The starting design is a nanobody that sits against D-aminoacyl-tRNA deacylase from Actinomycetes, touching it with all three CDR loops and part of its framework.

Starting nanobody: QVQLQESGGGLVQAGGSLRLSCAASGSIDRIIYMGWYRQAPGKQREFVAISDGESTKYAGSVKGRFTISRDNAKNTVYLQMNSLEPEDTAVYYCNVQTINRFYWGQGTQVTVSA

Target: MRAVVQRVSSASVTVDGTTVGAIDEPGLLVLVGVTHTDTPAEAARLAAKLWGLRILSGEKSCSDIGAPLLVVSQFTLYGDTRKGRRPTWQAAAPGPVAEPLVEAVCAELRGLGAHVETGVFGADMKVGLTNDGPITLVLEI

A model of the two together, with the target as the first chain:
């Protein structure tokens, strides 16, 4: 399971011009990619790591200050760019495998006490953010 | 916008065969996965078969009886269903996935009578 995590002052997801998820205060935007071998165990480990990740102002975590997370599915995090200029995608799990695992990340975060906003899985999403740092991390679970 | 048109469902006796097809139309980015899922009454949707264009994967309950194939020129996926059993009765859904979106078909009913 992969994540790209950005510290944000704000973030939002729109689908067909309608906001479907947003955070309007300091928090994390999280893009989540799923591979074929991922299980709910990877989702739980990612959620725990995100909740305790100390990249907010003053080296605080979301758990320290109750900061929100916006969690968005991202199939392309498993794009293979090692050969040629056209990516390959076979390492990415198909949507029906990925969807319940992205939902499991959100459920695990909520179980830890997080405020979790989401996109719409597999929709034509437009993701807007202000990266406040900038701070961006790539997580491999 | 992408639209999926499923066809080939119907009523068949046990031991019979059906061939499902699903054609993708509209403004389609490169298709990565095409597959079939099914939902029996009172059950959750379950995986049947998937193709990435190079390889195929099947659910254990249909392996050896069902065959998935693709016609990439027509953006069409097929499911050949042989040796049908009453337990195969379900609504069958096509799924098509590009790099940034996935789409579900409307479903087609398959009913296998004893």
């Amino acid at each position: 399971m992969r994540a790209v995590v950005q510290r944000v002052s704000s973030a939002s997801v729109t689908v067909d011009g309608t906001t479907v998820g947003a955070i309007d205060e300091p928090g994390l935007l999280v893009l989540v990619g799923v591979t074929h071998t991922d299980t709910p165990a990877e989702a739980a480990r990612l959620a725990a790591k995100l909740w305790g990740l100390r990249i907010l102002s003053g080296e605080k975590s979301c758990s320290d200050i109750g900061a929100p997370l916006l969690v968005v599915s991202q199939f392309t995090l498993y794009g293979d760019t090692r050969k040629g200029r056209r990516p390959t995608w076979q390492a990415a799990a198909p949507g029906p495998v990925a969807e319940p695992l992205v939902e499991a990340v959100c459920a695990e975060l909520r179980g830890l006490g997080a405020h979790v906003e989401t996109g719409v899985f597999g929709a034509d999403m437009k993701v807007g953010l202000t990266n406040d740092g900038p701070i961006t991390l790539v997580l491999e679970i | 916008q992408v639209q999926l048109q499923e066809s080939g469902g119907g009523l068949v006796q046990a031991g019979g065969s059906l061939r499902l097809s699903c054609a993708a139309s509209g403004s389609i980015d490169r298709i990565i996965y095409m597959g079939w899922y099914r939902q029996a009454p009172g059950k959750q949707r379950e995986f049947v078969a998937i193709s990435d264009g190079e390889s195929t994967k099947y659910a254990g309950s249909v392996k050896g009886r069902f065959t998935i194939s693709r016609d990439n020129a027509k953006n069409t996926v097929y499911l050949q269903m042989n040796s049908l059993e009453p337990e195969d009765t379900a609504v069958y859904y096509c799924n098509v996935q590009t790099i940034n979106r996935f789409y579900w078909g409307q479903g087609t009913q398959v009913t296998v009578s004893a």

Every structure and outcome here is computed rather than measured, so read each effect on binding as a prediction. Residues are numbered sequentially along each chain, without an antibody numbering scheme.

In CDR1, Ile32 rests on target Phe75 and Trp89, while Tyr33 lies against target Phe75 and Pro94 and hydrogen-bonds to His36 and the Ala92 backbone. Ile50 in CDR2 meets target Pro94, and framework Tyr37 and Trp104 cover target Pro96. In CDR3, Gln97 hydrogen-bonds to the backbone of target Gly95, Ile99 leans on target Trp89, Arg101 forms a salt bridge with target Asp124, and Phe102 lies along target Phe121 and Gly122.

Q: What happens when the nanobody takes Arg30Ile + Thr98Ile?

A: The pair is predicted to impair binding. Arg30 in CDR1 only grazes target Arg86, Pro87 and Trp89, and Thr98 in CDR3 only grazes target Phe75. The variant cannot be placed reliably on the target, and such faint contacts do not explain why. The starting design stays.

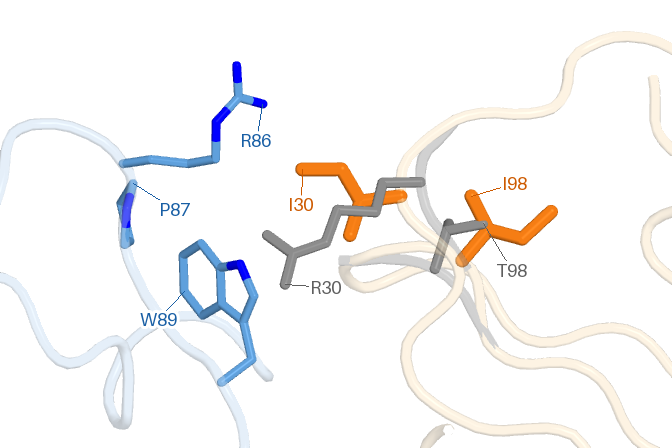
Arg30Ile + Thr98Ile laid onto the earlier pose, with old side chains gray, new ones orange, and target Arg86, Pro87 and Trp89 blue. Here and below, any dashes link polar atoms that lie close in one sampled model; only those that persist from model to model count as bonds in the text.

Q: How does Ser55Ile + Gln97Glu fare?

A: It is predicted to improve binding greatly, and becomes the best design so far. In CDR2, Ser55 has no stable partner, whereas the larger, nonpolar isoleucine reaches target His36. Glu97 keeps glutamine's contact with target Pro94 and its hydrogen bond to the Gly95 backbone, but leaves Phe75. Binder Lys57 also settles against target Pro94. Added packing may help, as may a carboxylate's strength as a hydrogen-bond acceptor, but this trial cannot separate the edits.

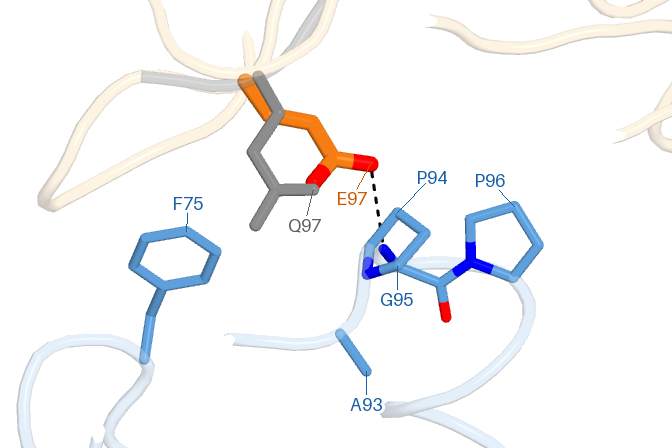
Gln97Glu beside target Phe75, Pro94 and Gly95.

Q: What would you expect from Arg30Thr + Tyr33Arg, both in CDR1?

A: This is predicted to be severely damaging, and is dropped. Arg30, now resting on target Trp89, gives way to a threonine that just brushes target Arg86. Arg33 keeps the contact with target Pro94 and the Ala92 backbone hydrogen bond, but loses Phe75 and Ala93. Elsewhere, binder Phe47 and Ile50 leave the target's prolines, while binder Tyr37, Asn100 and Arg101 gain contacts. A flexible, charged chain probably replaces a flat ring poorly on this nonpolar patch.

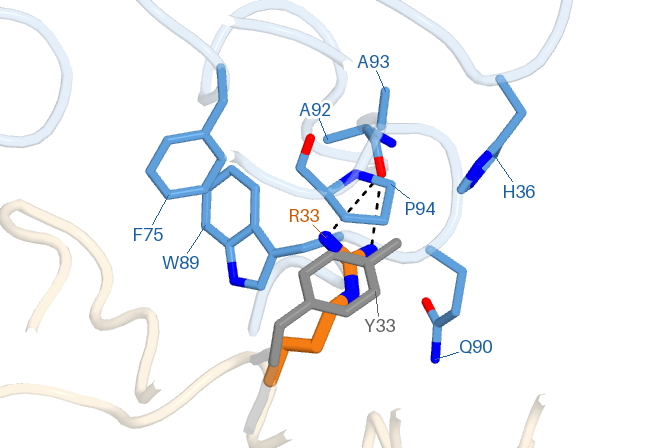
Tyr33Arg among target Phe75, Ala92, Ala93 and Pro94.

Q: And the same positions with Arg30Trp + Tyr33Trp?

A: These edits are predicted to be tolerated, with no clear gain, so neither is kept. Trp30 loses arginine's contact with target Trp89. Trp33 gives up target Ala93 and the Ala92 hydrogen bond, yet covers Phe75 and Pro94 and adds His36. Set beside the previous trial, this suggests that an aromatic face at position 33 matters more than the hydrogen bond.

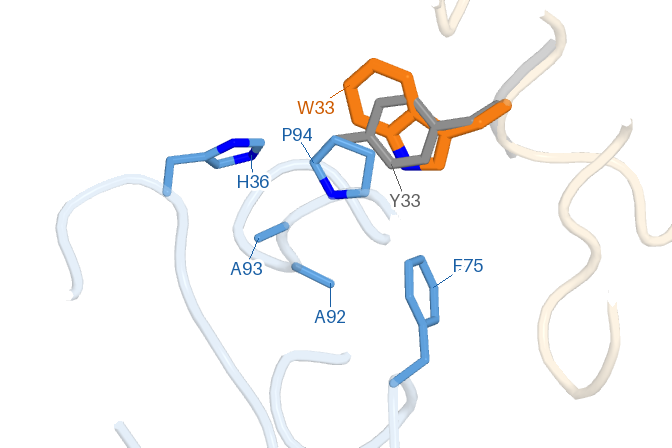
Tyr33Trp with target His36, Phe75 and Pro94.

Q: What does Tyr33Val + Arg101Lys do?

A: It is predicted to impair binding sharply, and is discarded. Tyr33 spans target Phe75, Ala93 and Pro94, and Arg101 lies against target Asp124; the variant has no dependable pose to compare. Lysine preserves the positive charge while valine removes the ring, so position 33 is the likelier cause.

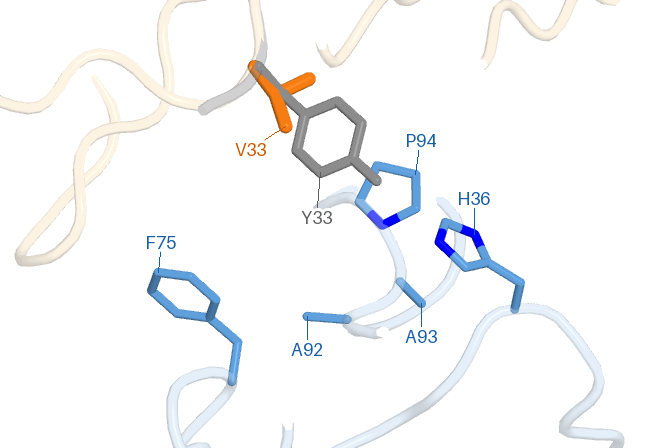
Tyr33Val near target Phe75, Ala93 and Pro94.

Q: Where does Tyr33Leu + Ile99Gln lead?

A: The combination is predicted to be highly damaging, and is left behind. It removes the ring over target Phe75 and Pro94, and puts a polar amide where Ile99 meets target Trp89. Either could weaken nonpolar packing, though the variant's position is too uncertain to show new contacts.

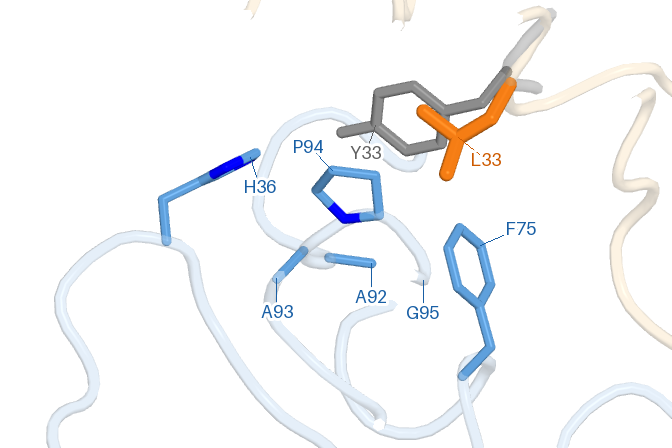
Tyr33Leu laid onto the earlier pose, near target Phe75, Ala92 and Pro94.

Q: Turning to CDR3, what about Glu97Ile + Phe102Leu?

A: This pair is predicted to impair binding greatly, so the best design so far stands. Glu97 hydrogen-bonds to the backbone of target Gly95, which an isoleucine side chain cannot do. Phe102 covers target Gly95, Phe121 and Gly122, where leucine would offer a different shape. No trustworthy pose emerges, so both explanations remain inferences.

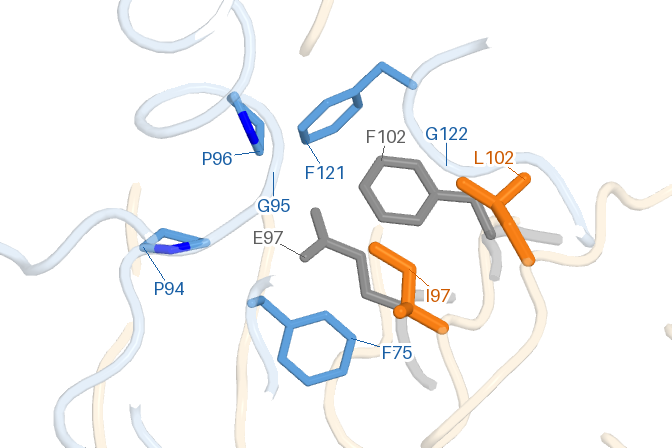
Glu97Ile + Phe102Leu beside target Pro94, Gly95, Phe121 and Gly122.

Q: In CDR2, what follows from Asp52Asn + Lys57Tyr?

A: The edits are predicted to be advantageous, and both are carried forward. Asp52 has no lasting contact, and Asn52 only skims target Gln90. Tyr57 keeps lysine's packing against target Pro94 and Val97 and adds a hydrogen bond to His36. A ring tipped with a hydroxyl plausibly suits this nonpolar surface with its polar edge, although removing the charge at position 52 may also contribute.

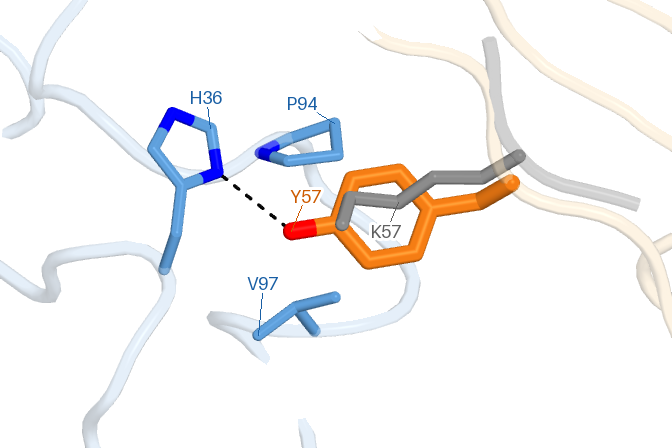
Lys57Tyr with target His36, Pro94 and Val97.

Q: How does the design respond to Arg30Ser + Ile55Ser?

A: Predicted binding is essentially unchanged, and the edits are not adopted. In the best design so far, Arg30 hydrogen-bonds to the backbone of target Pro87 but also presses against the like-charged target Arg86. Ser30 loses both interactions, which may offset each other. Ser55 retains only a trace of isoleucine's contact with target His36, so Ile55 seems dispensable in this setting.

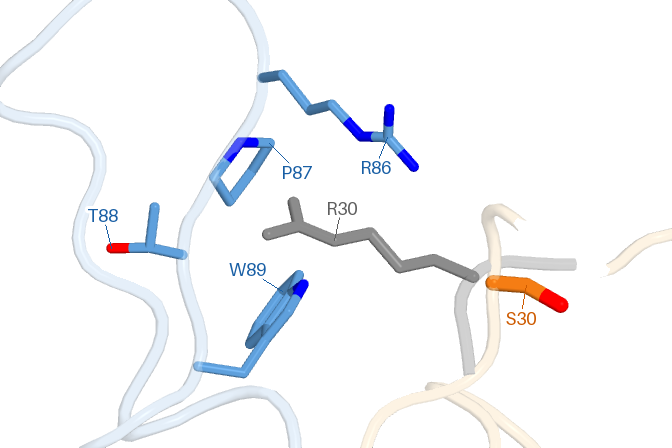
Arg30Ser beside target Arg86, Pro87 and Trp89.

Q: What is your guess for Tyr33Leu + Glu97Leu?

A: It is predicted to be very damaging, and goes no further. Tyr33 and Glu97 both touch target Pro94 and hydrogen-bond to the target backbone on either side, at Ala92 and Gly95. Leucine side chains can make neither bond, which may help explain why the variant finds no convincing placement.

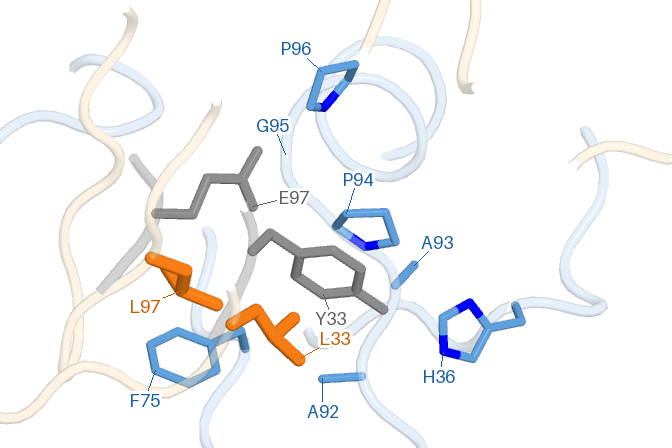
Tyr33Leu + Glu97Leu around target Phe75, Ala92, Pro94 and Gly95.

Q: And for Tyr33Ile + Glu97Met?

A: These too are predicted to impair binding severely, and are set aside. Branched isoleucine and flexible methionine remove the same ring and the same bonds to target Ala92 and Gly95, and the pose is again unresolved. Hydrophobicity alone appears insufficient at this pair of positions.

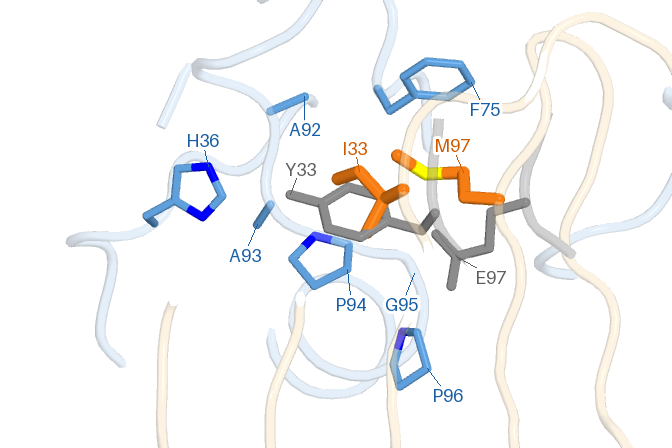
Tyr33Ile + Glu97Met near target Phe75, Ala92, Pro94 and Gly95.

Q: What comes of Tyr33Leu + Phe102Tyr?

A: A large loss of binding is predicted, and neither edit stays. Tyr102 merely adds a hydroxyl to the ring that lies on target Gly95, Phe121 and Gly122, while Leu33 removes the ring on target Phe75 and Pro94. The new contacts cannot be read reliably. Leu33 recurs in heavily impaired variants and is the stronger suspect, though the hydroxyl could also fit badly.

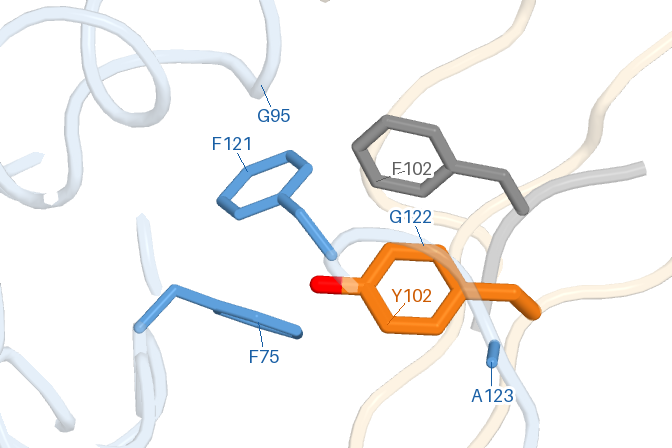
Phe102Tyr beside target Gly95, Phe121 and Gly122.

Q: How about Tyr57Phe + Arg101Val?

A: The pair is predicted to impair binding, and is not retained. Phe57 still touches target His36, Pro94 and Val97, but lacks the hydroxyl that bonds to His36. Val101 contacts target Ala123 and Asp124, yet offers the aspartate no positive charge. Binder Glu97 also slips off target Pro94. Either lost polar interaction could account for the decline.

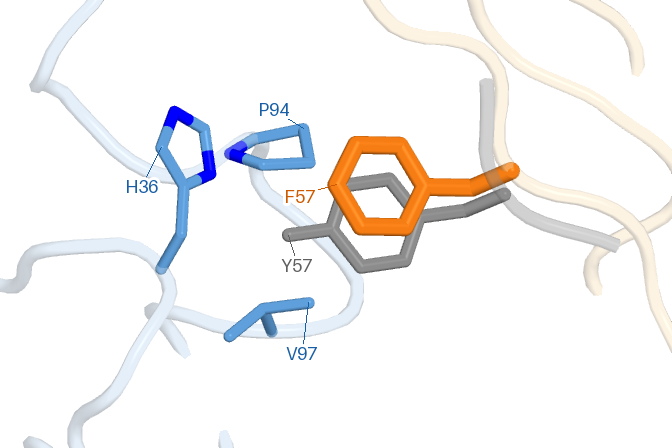
Tyr57Phe with target His36, Pro94 and Val97.

Q: What is the effect of Glu54Gln + Phe102Thr?

A: It is predicted to be tolerated, leaving the best design so far in place. Position 54 in CDR2 hardly reaches target Gln90 with either residue. Thr102 loses the ring's contacts with target Gly95 and Phe121, but still sits against Gly122 and keeps the backbone-to-backbone hydrogen bond to it. An aromatic ring therefore seems optional here.

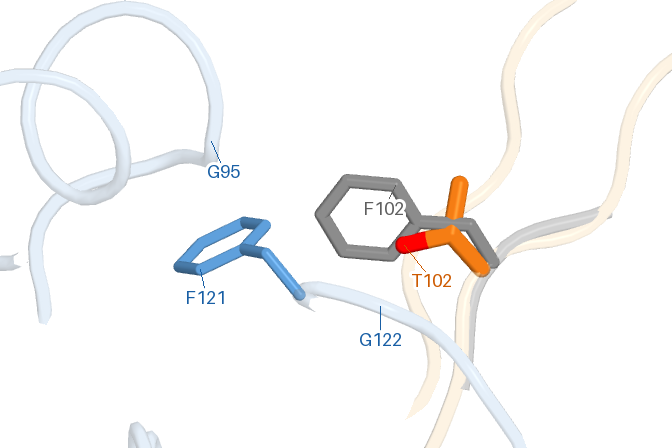
Phe102Thr near target Gly95, Phe121 and Gly122.

Q: What do you make of Ile50His + Phe102Ser?

A: This is predicted to be damaging, and is dropped. Like isoleucine, His50 contacts target Pro94 and Pro96, but it brings a more polar group to those nonpolar rings. Ser102 keeps the backbone hydrogen bond to target Gly122 without the packing that threonine preserves. The cost could come from either site.

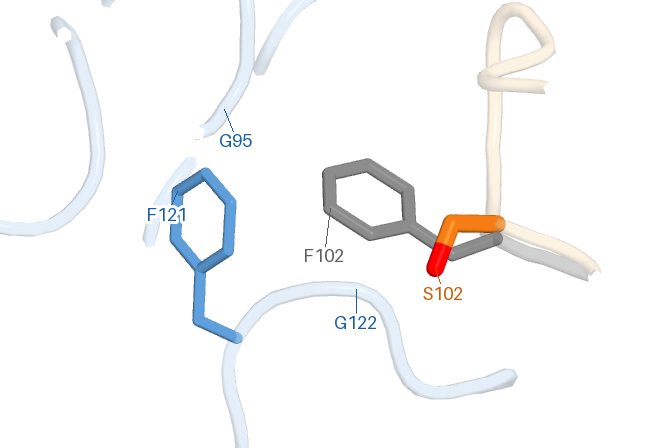
Phe102Ser alongside target Gly95, Phe121 and Gly122.

Q: How does Ile32Met + Asn52Val turn out?

A: It is predicted to impair binding heavily, and is discarded. Ile32 nestles against target Phe75 and Trp89, while Asn52 is at the fringe of target Gln90. The variant has no well-defined pose. Longer, unbranched methionine may fit the aromatic pair poorly, or valine may disturb the shape of CDR2.

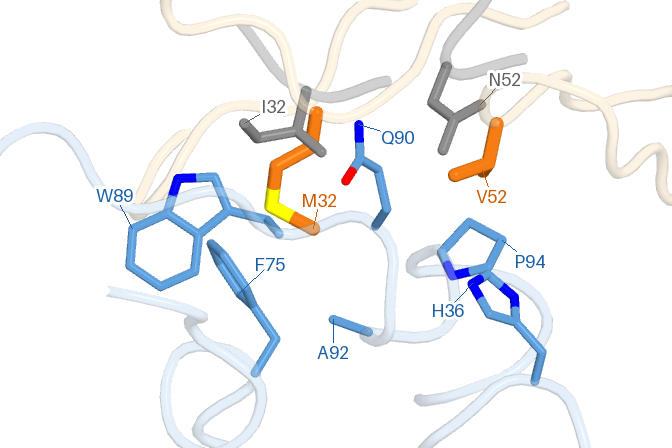
Ile32Met + Asn52Val among target Phe75, Trp89 and Gln90.

Q: What happens with Ile28Thr + Ile32Val in CDR1?

A: The edits are predicted to improve binding, and both join the best design so far. Neither residue at position 28 holds a consistent contact with the target. Val32, one carbon smaller than isoleucine and similarly branched, still meets target Pha75 and Trp89. It may fit more easily, or threonine may suit the loop, but the contacts do not explain the gain.

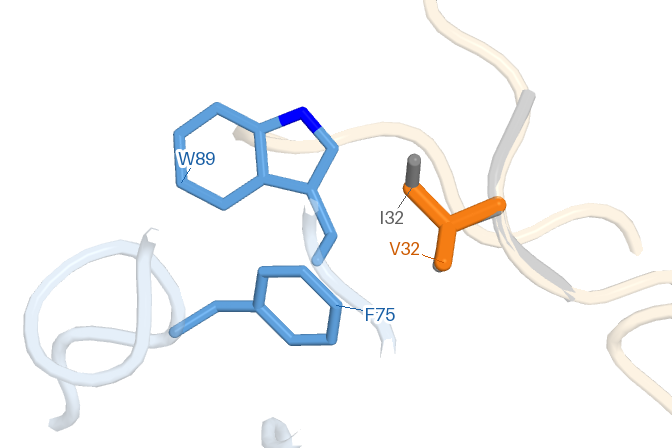
Ile32Val beside target Phe75 and Trp89.

Q: What would Val32Glu + Ile99Gly do?

A: It is predicted to be strongly damaging, and is not kept. Glu32 still lies against target Phe75 and Trp89, but places a charge on their nonpolar surface. Gly99 loses isoleucine's packing against target Trp89 and only skirts Phe75 and Thr76. Binder Arg101 gains a salt bridge with target Asp124, which apparently cannot make up for a poorer match to the aromatic patch.

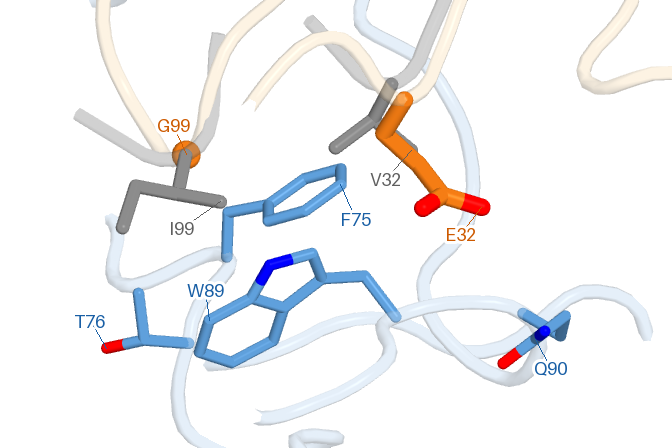
Val32Glu + Ile99Gly with target Phe75, Thr76 and Trp89.

The best design overall carries Ile28Thr + Ile32Val + Asp52Asn + Ser55Ile + Lys57Tyr + Gln97Glu. It is predicted to bind far better than the start, with a confidently modelled interface.

Final nanobody: QVQLQESGGGLVQAGGSLRLSCAASGSTDRIVYMGWYRQAPGKQREFVAISNGEITYYAGSVKGRFTISRDNAKNTVYLQMNSLEPEDTAVYYCNVETINRFYWGQGTQVTVSA

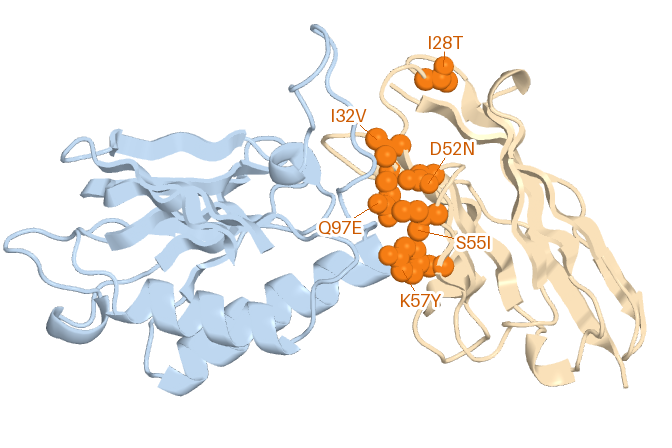
The whole final complex, with the target pale blue, the binder pale orange and the side chains that differ from the start as orange spheres.

So what does this target want from a binder? The predictions favor nonpolar cover for target Phe75, Trp89, Pro94 and Pro96, with hydrogen bonds around it. Binder position 33 calls for an aromatic ring, tyrosine or tryptophan. Every variant with arginine or an aliphatic residue there is predicted to bind far worse, although each also carries a second edit. Nearby, the favored side chains are branched and nonpolar: valine or isoleucine at 32 against the target's aromatic pair, isoleucine at 99 on target Trp89, and isoleucine at 50 on the prolines.

Among the polar contacts, the predictions favor tyrosine at 57 for target His36, glutamate at 97 for the backbone of target Gly95, and arginine at 101 beside target Asp124. Position 102 pairs its backbone with target Gly122 and accepts phenylalanine or threonine, while positions 30, 54 and 55 appear more forgiving. The changes to avoid, as far as paired edits can tell, are removing the ring at 33, making 97 nonpolar, putting a charge or a longer chain at 32, and stripping the nonpolar side chain from 99.